The target is a (2Fe-2S) ferredoxin domain-containing protein from Anaerotruncus.

Target sequence: MKVLICIGSACHVNGSYRVRERFAELVRQNHLEDRVQLGSSICLGHCDQGVSIQVDGRLITGVTPENAESVFENHILKEAG

Starting antibody Fv, numbered sequentially along each chain: VH: DVQLQESGPSLVKPSQTLSLTCSVTGDSVSRNHWSWIRKFPGNRLEYMGYVSYSGGTEYNPSLKSRISITRDTSKNQYYLDLNSVTTEDTATYYCANGDLQYWGQGTLVTVSA VL: DIVLTQSPATLSVTPGNSVSLSCRASQSILTDLHWYQQKSHESPRLLIKFANTRLSGIPSRFSGSGSGTDFTLSINSVETEDFGMYFCQQSNVLPFTFGGGTKLEIK

The two are predicted to dock like this:
């Protein structure tokens, strides 16, 4: 499973690096290092309400440091594990 | 297919502004991020910055006081302006999309008195 | 800025043999490492994105591996068209940075 986090300037203002760090912690805590690859891109778009991510190419918008755990659980943990 | 092509002068005098145009076909400048990269003599590549799909910019801090990247969505073009150039700005300049997957052919710009 | 150190600077190989090119990052960049080929008088060509994903149209003799700080581009059974420069590039933190390159040349 590949999860891309947008790090473009609009997503940076919305806390994209904090979202990425939180996802890395959750991957480690759930022992998913062999199943989930985290990556970064500036070209996901749609960052007006939060951070954009892609989970295996599916776009998810509105991610924040505050809801990152819930997003991870609903869209990444259930699929991977 | 996405194609990019650089255009502009090949010779610029020190202290002047280096200005380049990237013409984009096969994609809309308003729908993507667009980058400038340069390659110095000796094969060193430097990422210069990008303009986003919404018109925002992000510049390499090493160039922040001298660089401007702009776009004209009606012409499907984006631009590089590099102010106050010196001979150290002599390089091949490339335009590319935000993922650096599609590159222009490159244009050599020499800064010389 | 994140420094990418490529080694060796030059790699001489007889066509048909296999080689590995190294890229080492000054801090963890997860899998945000991309490999480019650049031949004389051409623009860079993206071969591998995100450490191990080969782009469409890239021959299967090219493969990438690694995560964190240590990355490898492997070319099995080098062909004459493979000679040229190879660069790694990171997209983990802006500004993006490139390695210094490895020149692959005929032995």
């Amino acid at each position: 499973m590949k999860v891309l986090i947008c790090i473009g300037s609009a997503c940076h203002v919305n806390g994209s690096y904090r979202v990425r760090e939180r996802f890395a912690e959750l991957v480690r805590q759930n022992h998913l290092e062999d199943r989930v690859q985290l990556g970064s891109s500036i070209c996901l778009g749609h960052c007006d309400q939060g951070v954009s991510i892609q989970v295996d190419g599916r776009l998810i918008t509105g991610v924040t440091p505050e809801n990152a755990e819930s997003v991870f659980e609903n869209h990444i943990l259930k699929e991977a594990g | 297919d996405v194609q990019l092509q650089e255009s502009g002068p090949s010779l610029v005098k020190p202290s002047q502004t280096l200005s380049l145009t990237c013409s984009v076909t096969g994609d809309s400048v308003s729908r993507n991020h667009w980058s400038w990269i340069r390659k110095f003599p000796g094969n060193r590549l430097e990422y210069m910055g990008y303009v986003s799909y919404s018109g925002g910019t992000e510049y390499n801090p090493s160039l922040k006081s001298r660089i401007s990247i702009t776009r004209d969505t009606s012409k499907n073009q984006y631009y590089l302006d590099l102010n106050s150039v010196t001979t150290e700005d002599t390089a091949t300049y490339y335009c590319a999309n935000g993922d650096l997957q599609y590159w222009g052919q490159g244009t050599l710009v020499t800064v010389s008195a | 800025d994140i420094v990418l150190t490529q080694s060796p600077a030059t790699l001489s190989v007889t066509p048909g043999n296999s080689v590995s090119l190294s890229c080492r990052a000054s801090q963890s960049i997860l899998t945000d490492l991309h490999w480019y080929q650049q031949k004389s008088h051409e623009s860079p060509r993206l071969l591998i994105k995100f450490a191990n994903t080969r782009l469409s149209g890239i021959p299967s003799r090219f493969s990438g591996s690694g995560s964190g700080t240590d990355f490898t581009l492997s070319i099995n059974s080098v062909e004459t068209e493979d000679f040229g420069m190879y660069f790694c590039q990171q997209s983990n933190v802006l500004p993006f940075t490139f390695g210094g390159g490895t020149k692959l040349e005929i032995k």

All structures and binding effects described here are computed, and none is measured.

With light-chain T31S/V93E, the binder's predicted hold on the target tightens. T31 hydrogen-bonds to the backbone of target L38, whereas the smaller serine rests against target Q37. Light-chain position 93 only grazes target I7, Y17 and R20 as either residue. These contacts do not explain the gain, but both mutations carry forward, and this design becomes the template, the best so far.

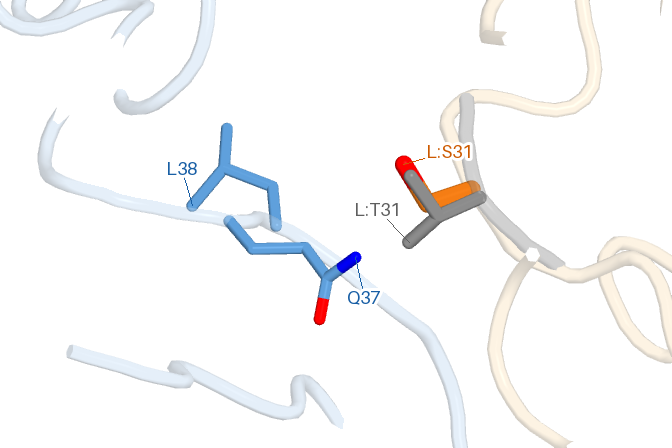
Light-chain T31S near target Q37 and L38, with the old side chain gray, the new one orange and target residues blue. Here and below, any dashes link polar atoms that lie close in one sampled model; only those that persist from model to model count as bonds in the text.

The predicted outcome of heavy-chain Y50F with light-chain T53Y/N92R is a large loss of engagement, and the variant cannot be placed reliably. In the template, heavy-chain Y50 lies against target I42, light-chain T53 hydrogen-bonds to target K2, and N92 bonds to target R20 through backbone and side chain. An arginine facing R20 may be repelled, though the other mutations could also be responsible.

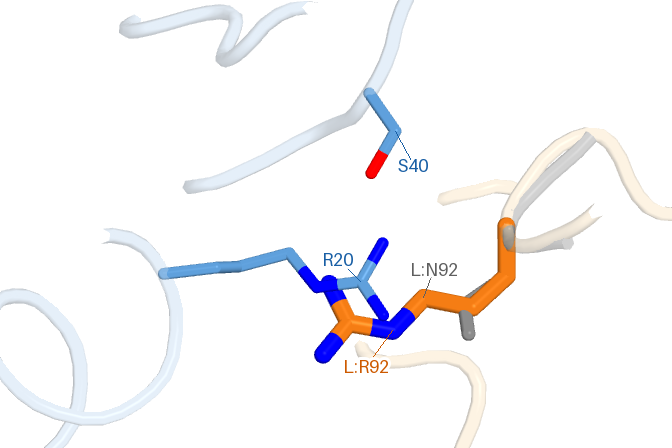
Light-chain N92R, laid onto the template's pose, near target R20 and S40.

Heavy-chain Y53F with light-chain L30M/L94R is predicted to weaken binding. F53 keeps the tyrosine's contact with target G45, and M30 reaches target L38 as well as R20. R94, replacing a peripheral leucine, bonds to the target I7 backbone and touches S9. However, light-chain N92 loses its side-chain bond to target R20, which may outweigh these additions.

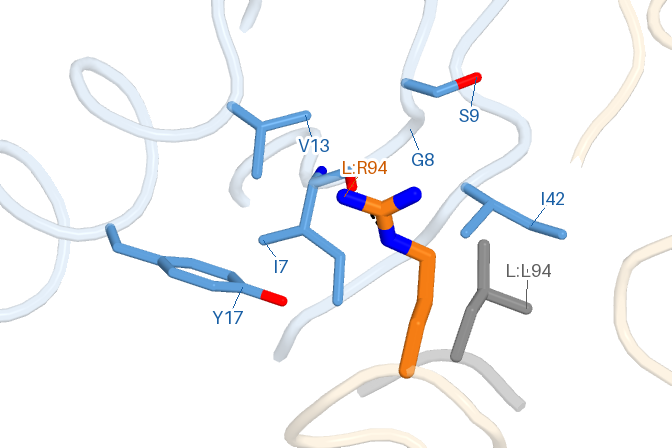
Light-chain L94R among target I7, G8, S9 and Y17.

With heavy-chain Y53K/E58Y and light-chain S91N, the modelled hold tightens. The heavy chain gives up contacts: K53 only skims target G45, and Y58 loses the glutamate's hydrogen bonds to target S9. In CDR-L3, the longer N91 reaches the target S40 backbone, which serine did not bond to, and E93 settles against target Y17. These light-chain gains plausibly drive the improvement, although no mutation is isolated. All three enter the template.

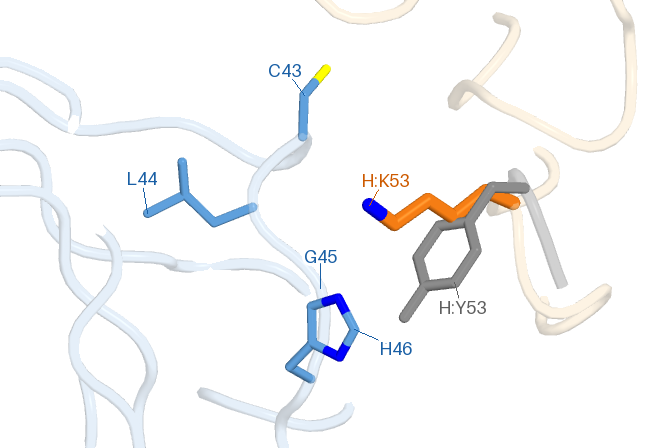
Heavy-chain Y53K beside target C43, L44, G45 and H46.

For heavy-chain H33Y/G98S with light-chain L94I, the computed outcome is a loss of engagement. Y33 still covers target I42 and C43 but lacks the histidine's hydrogen bond to the I42 backbone. S98 stays as marginal as the glycine, and I94 loses the backbone bond that L94 makes to target Y17. The missing bonds probably matter, since similar bulk does not preserve bonding geometry.

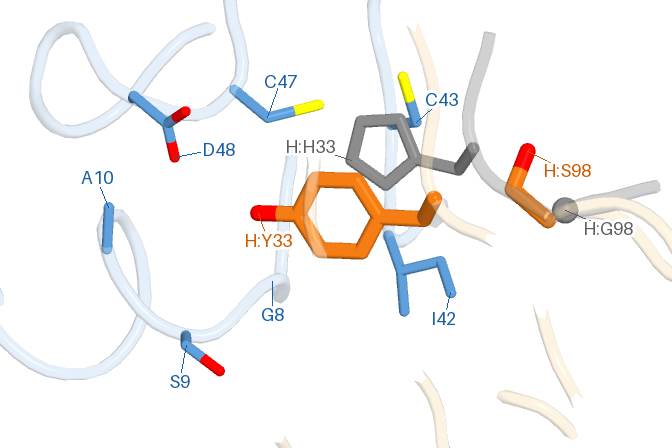
Heavy-chain H33Y/G98S near target S9, I42 and C43.

Heavy-chain Y58T with light-chain T53W/N92L is predicted to weaken binding sharply, leaving no dependable pose. Y58 has little contact with target S9 to lose. The light-chain mutations, however, put large hydrophobic groups where T53 bonds to target K2 and N92 to target R20. Neither tryptophan nor leucine offers a side-chain oxygen to these basic residues, a likely cause.

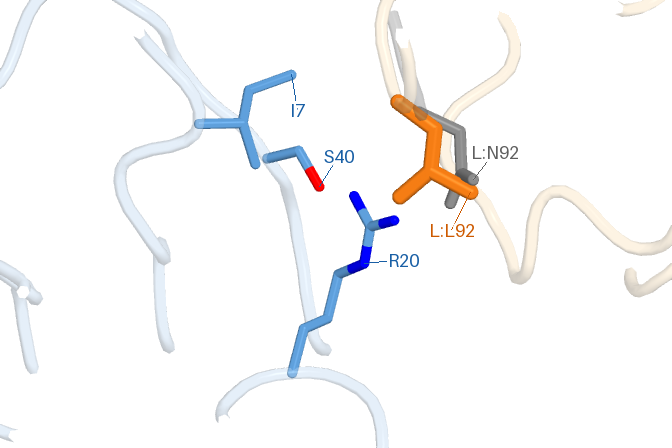
Light-chain N92L, overlaid on the template's pose, near target I7, R20 and S40.

With heavy-chain Y50R/T57Y/G98N, the predicted hold loosens greatly, and the binder's placement becomes uncertain. In the template, Y50 bonds to the target S9 backbone and leans on target I42, while T57 only brushes S9 and G98 brushes I42 and C43. Trading the ring for a flexible, charged arginine may suit the hydrophobic I42 poorly, and the larger neighbors may add crowding.

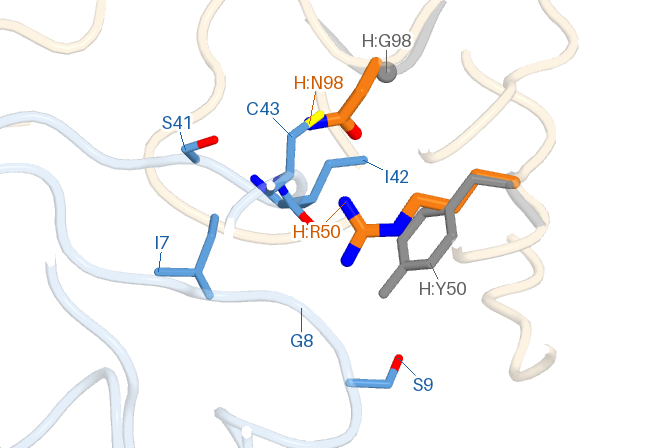
Heavy-chain Y50R/G98N, laid onto the template's pose, around target S9, I42 and C43.

The modelled outcome of heavy-chain Y50W with light-chain D32W/F50I is a large loss, with no trustworthy complex. In the template, light-chain D32 fits against target G39 and S40, bonding to both backbone and side chain of S40, and light-chain F50 covers target L4 and G39. Tryptophan is probably too bulky for the aspartate's place, and isoleucine lacks the flat ring. Heavy-chain Y50 also gives up its hydroxyl.

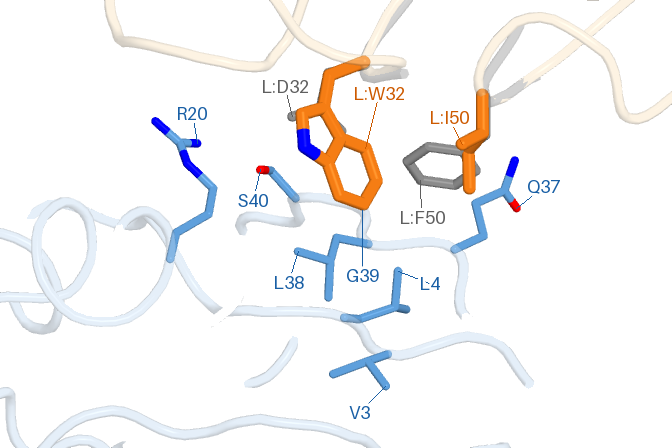
Light-chain D32W/F50I, superposed on the template's pose, near target L4, G39 and S40.

Light-chain N52W/N91V is predicted to weaken binding severely, and no pose is convincing. Both asparagines form hydrogen bonds in the template, N52 to target Q37 and N91 to the target S40 backbone. Valine cannot bond through its side chain, and tryptophan has a very different reach, so this target strand appears to favor compact polar partners.

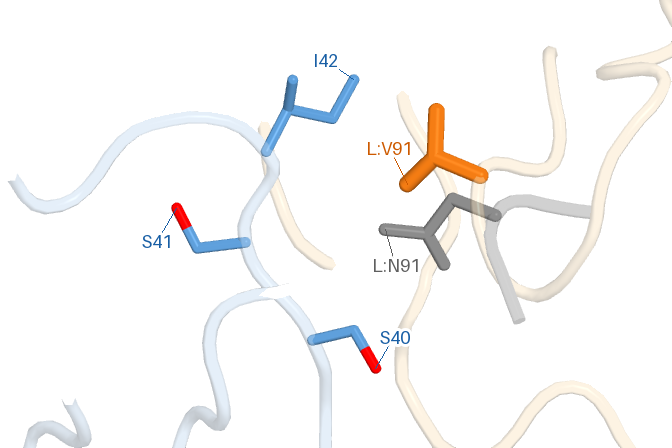
Light-chain N91V near target S40, S41 and I42.

With heavy-chain Y50N/K53Y and light-chain N92P, the computed hold loosens drastically, and the fit is unresolved. Position 53 merely regains its starting tyrosine near target G45, so suspicion falls on the others. N50 removes the ring that meets target I42. P92 removes the amide that bonds to target R20 and may also distort CDR-L3.

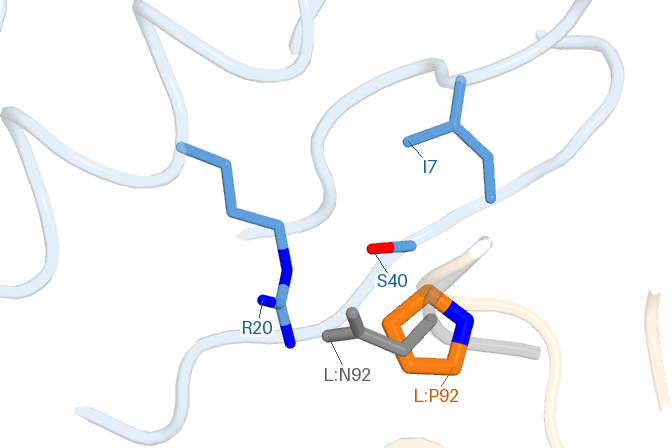
Light-chain N92P near target I7, R20 and S40.

The expected outcome of heavy-chain T57E/G98K is a loss of engagement. E57, like the threonine, hardly reaches target S9. K98 presses against target I42 and C43, which the glycine only grazes. The added contact brings no net benefit, perhaps because a charge is costly there or because CDR-H3 benefits from glycine's flexibility.

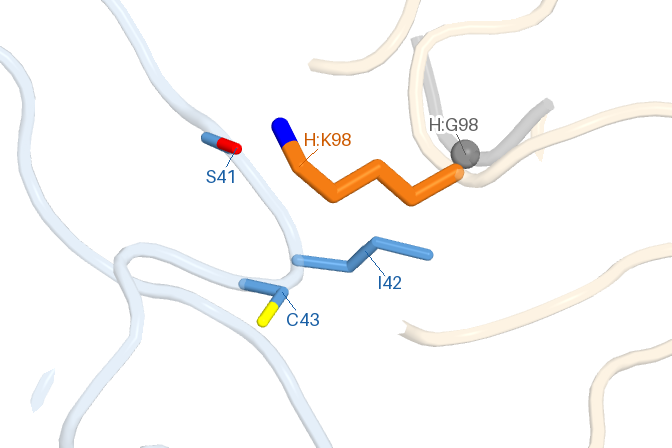
Heavy-chain G98K against target S41, I42 and C43.

Light-chain E93A/L94E/F96R is predicted to weaken binding greatly, with no reliable arrangement of the complex. In the template, E93 rests on target Y17, L94 bonds to Y17 through its backbone, and F96 contacts target I42. Alanine shortens the reach toward Y17, while arginine puts a charge beside a hydrophobic side chain. Either could contribute, as could E94.

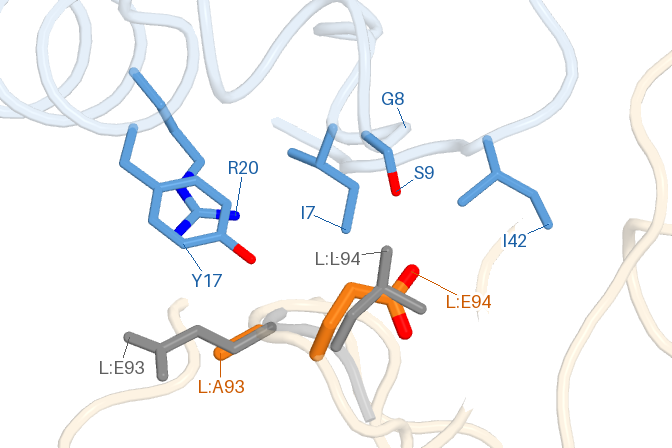
Light-chain E93A/L94E, laid onto the template's pose, near target I7, Y17 and R20.

With heavy-chain Y50E/D99S and light-chain F50Y, the predicted hold loosens greatly. Heavy-chain E50 still touches target I42 but loses the bond to the S9 backbone, S99 leaves target C43, and H33 loses its bond to I42. Light-chain Y50 keeps target L4 and gains a bond to the S40 backbone, but lets go of G39 and Q37. The weakened heavy-chain grip around I42 seems the likeliest cause.

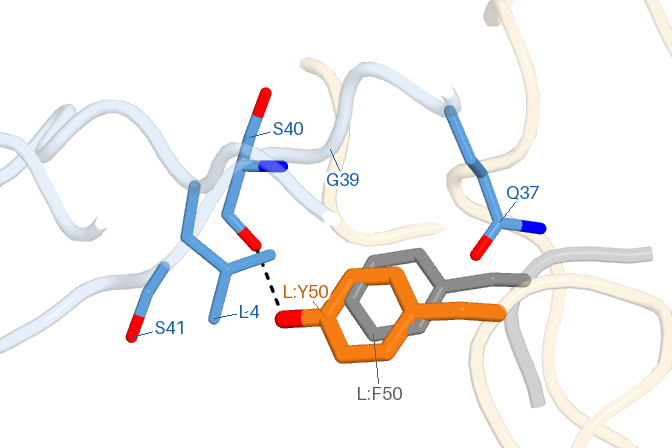
Light-chain F50Y near target L4, Q37, G39 and S40.

For light-chain E93F/F96R, the predicted outcome is a large loss, and the pose is uncertain. The mutations replace the glutamate lying against target Y17 and the ring lying against target I42. F96R now appears in two heavy losses, suggesting that I42 needs a nonpolar partner here, although both designs also give up E93.

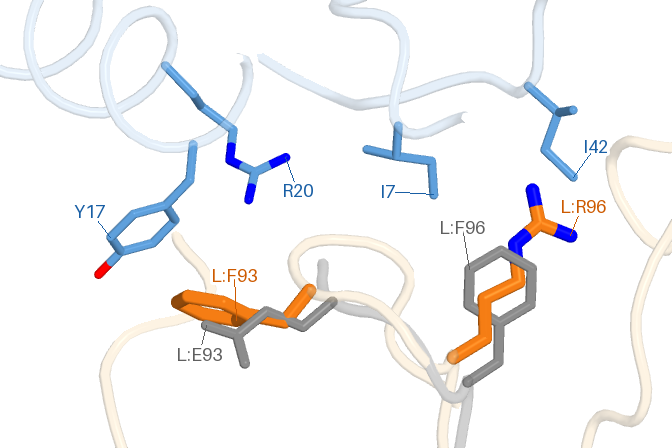
Light-chain E93F/F96R near target Y17, R20 and I42.

Light-chain F50Y/N91D is predicted to weaken binding. Y50 keeps the phenylalanine's contacts with target L4, G39 and Q37 and adds a bond to the S40 backbone. D91 loses the asparagine's bond to that backbone and only skims target I7 and S40. Aspartate lacks the amide's hydrogen-bond donor and brings a charge near light-chain D32, which may explain the loss, though F50Y is never tested alone.

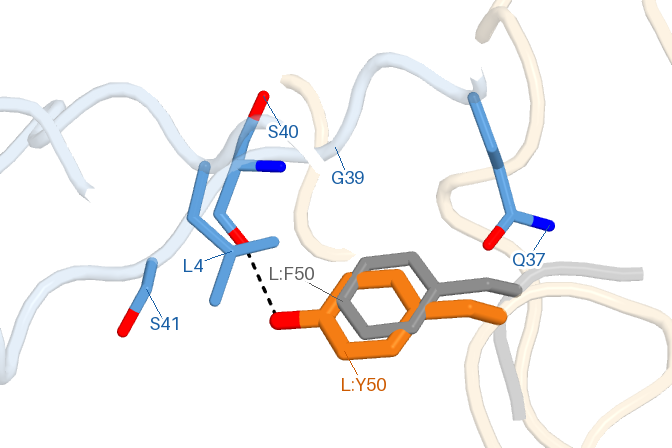
Light-chain F50Y beside target L4, Q37, G39 and S40.

The best design overall carries heavy-chain Y53K/E58Y and light-chain T31S/S91N/V93E. It is predicted to bind better than the starting antibody, with moderate confidence in the modelled interface.

Final sequence: VH: DVQLQESGPSLVKPSQTLSLTCSVTGDSVSRNHWSWIRKFPGNRLEYMGYVSKSGGTYYNPSLKSRISITRDTSKNQYYLDLNSVTTEDTATYYCANGDLQYWGQGTLVTVSA VL: DIVLTQSPATLSVTPGNSVSLSCRASQSILSDLHWYQQKSHESPRLLIKFANTRLSGIPSRFSGSGSGTDFTLSINSVETEDFGMYFCQQNNELPFTFGGGTKLEIK

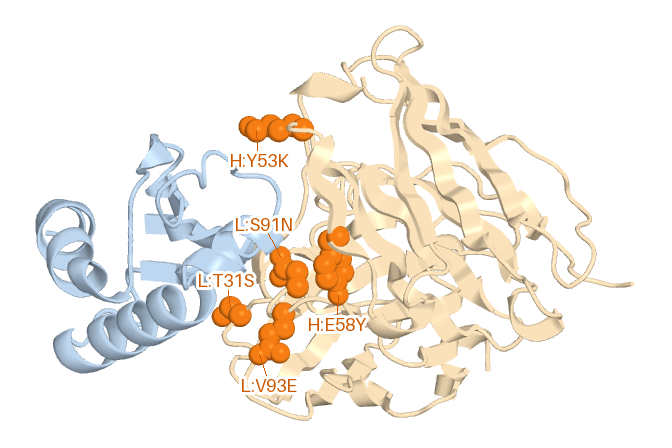
The final complex, with the target pale blue, the binder pale orange and side chains that differ from the start as orange spheres.

The predictions favor an aromatic surround for target I42, made of heavy-chain H33 and Y50 and light-chain F96. H33 also bonds to the I42 backbone and Y50 to the target S9 backbone, while heavy-chain D99 meets target C43. Along the target's strands, they favor compact polar light-chain residues: D32 and N91 at S40, N52 at Q37 and T53 at K2, with the ring of F50 over L4 and G39. At the target helix, light-chain N92 and L30 engage R20, while E93 and the L94 backbone engage Y17.

Designs fare worse in the predictions when they replace heavy-chain Y50 or light-chain N92, enlarge heavy-chain G98, add charge beside target I42, or swap small hydrogen-bonding residues for hydrophobic ones. Heavy-chain positions 53 and 58 appear more tolerant. Because mutations always come in groups, these preferences are inferences, but they point toward preserving the existing hydrogen bonds before adding bulk.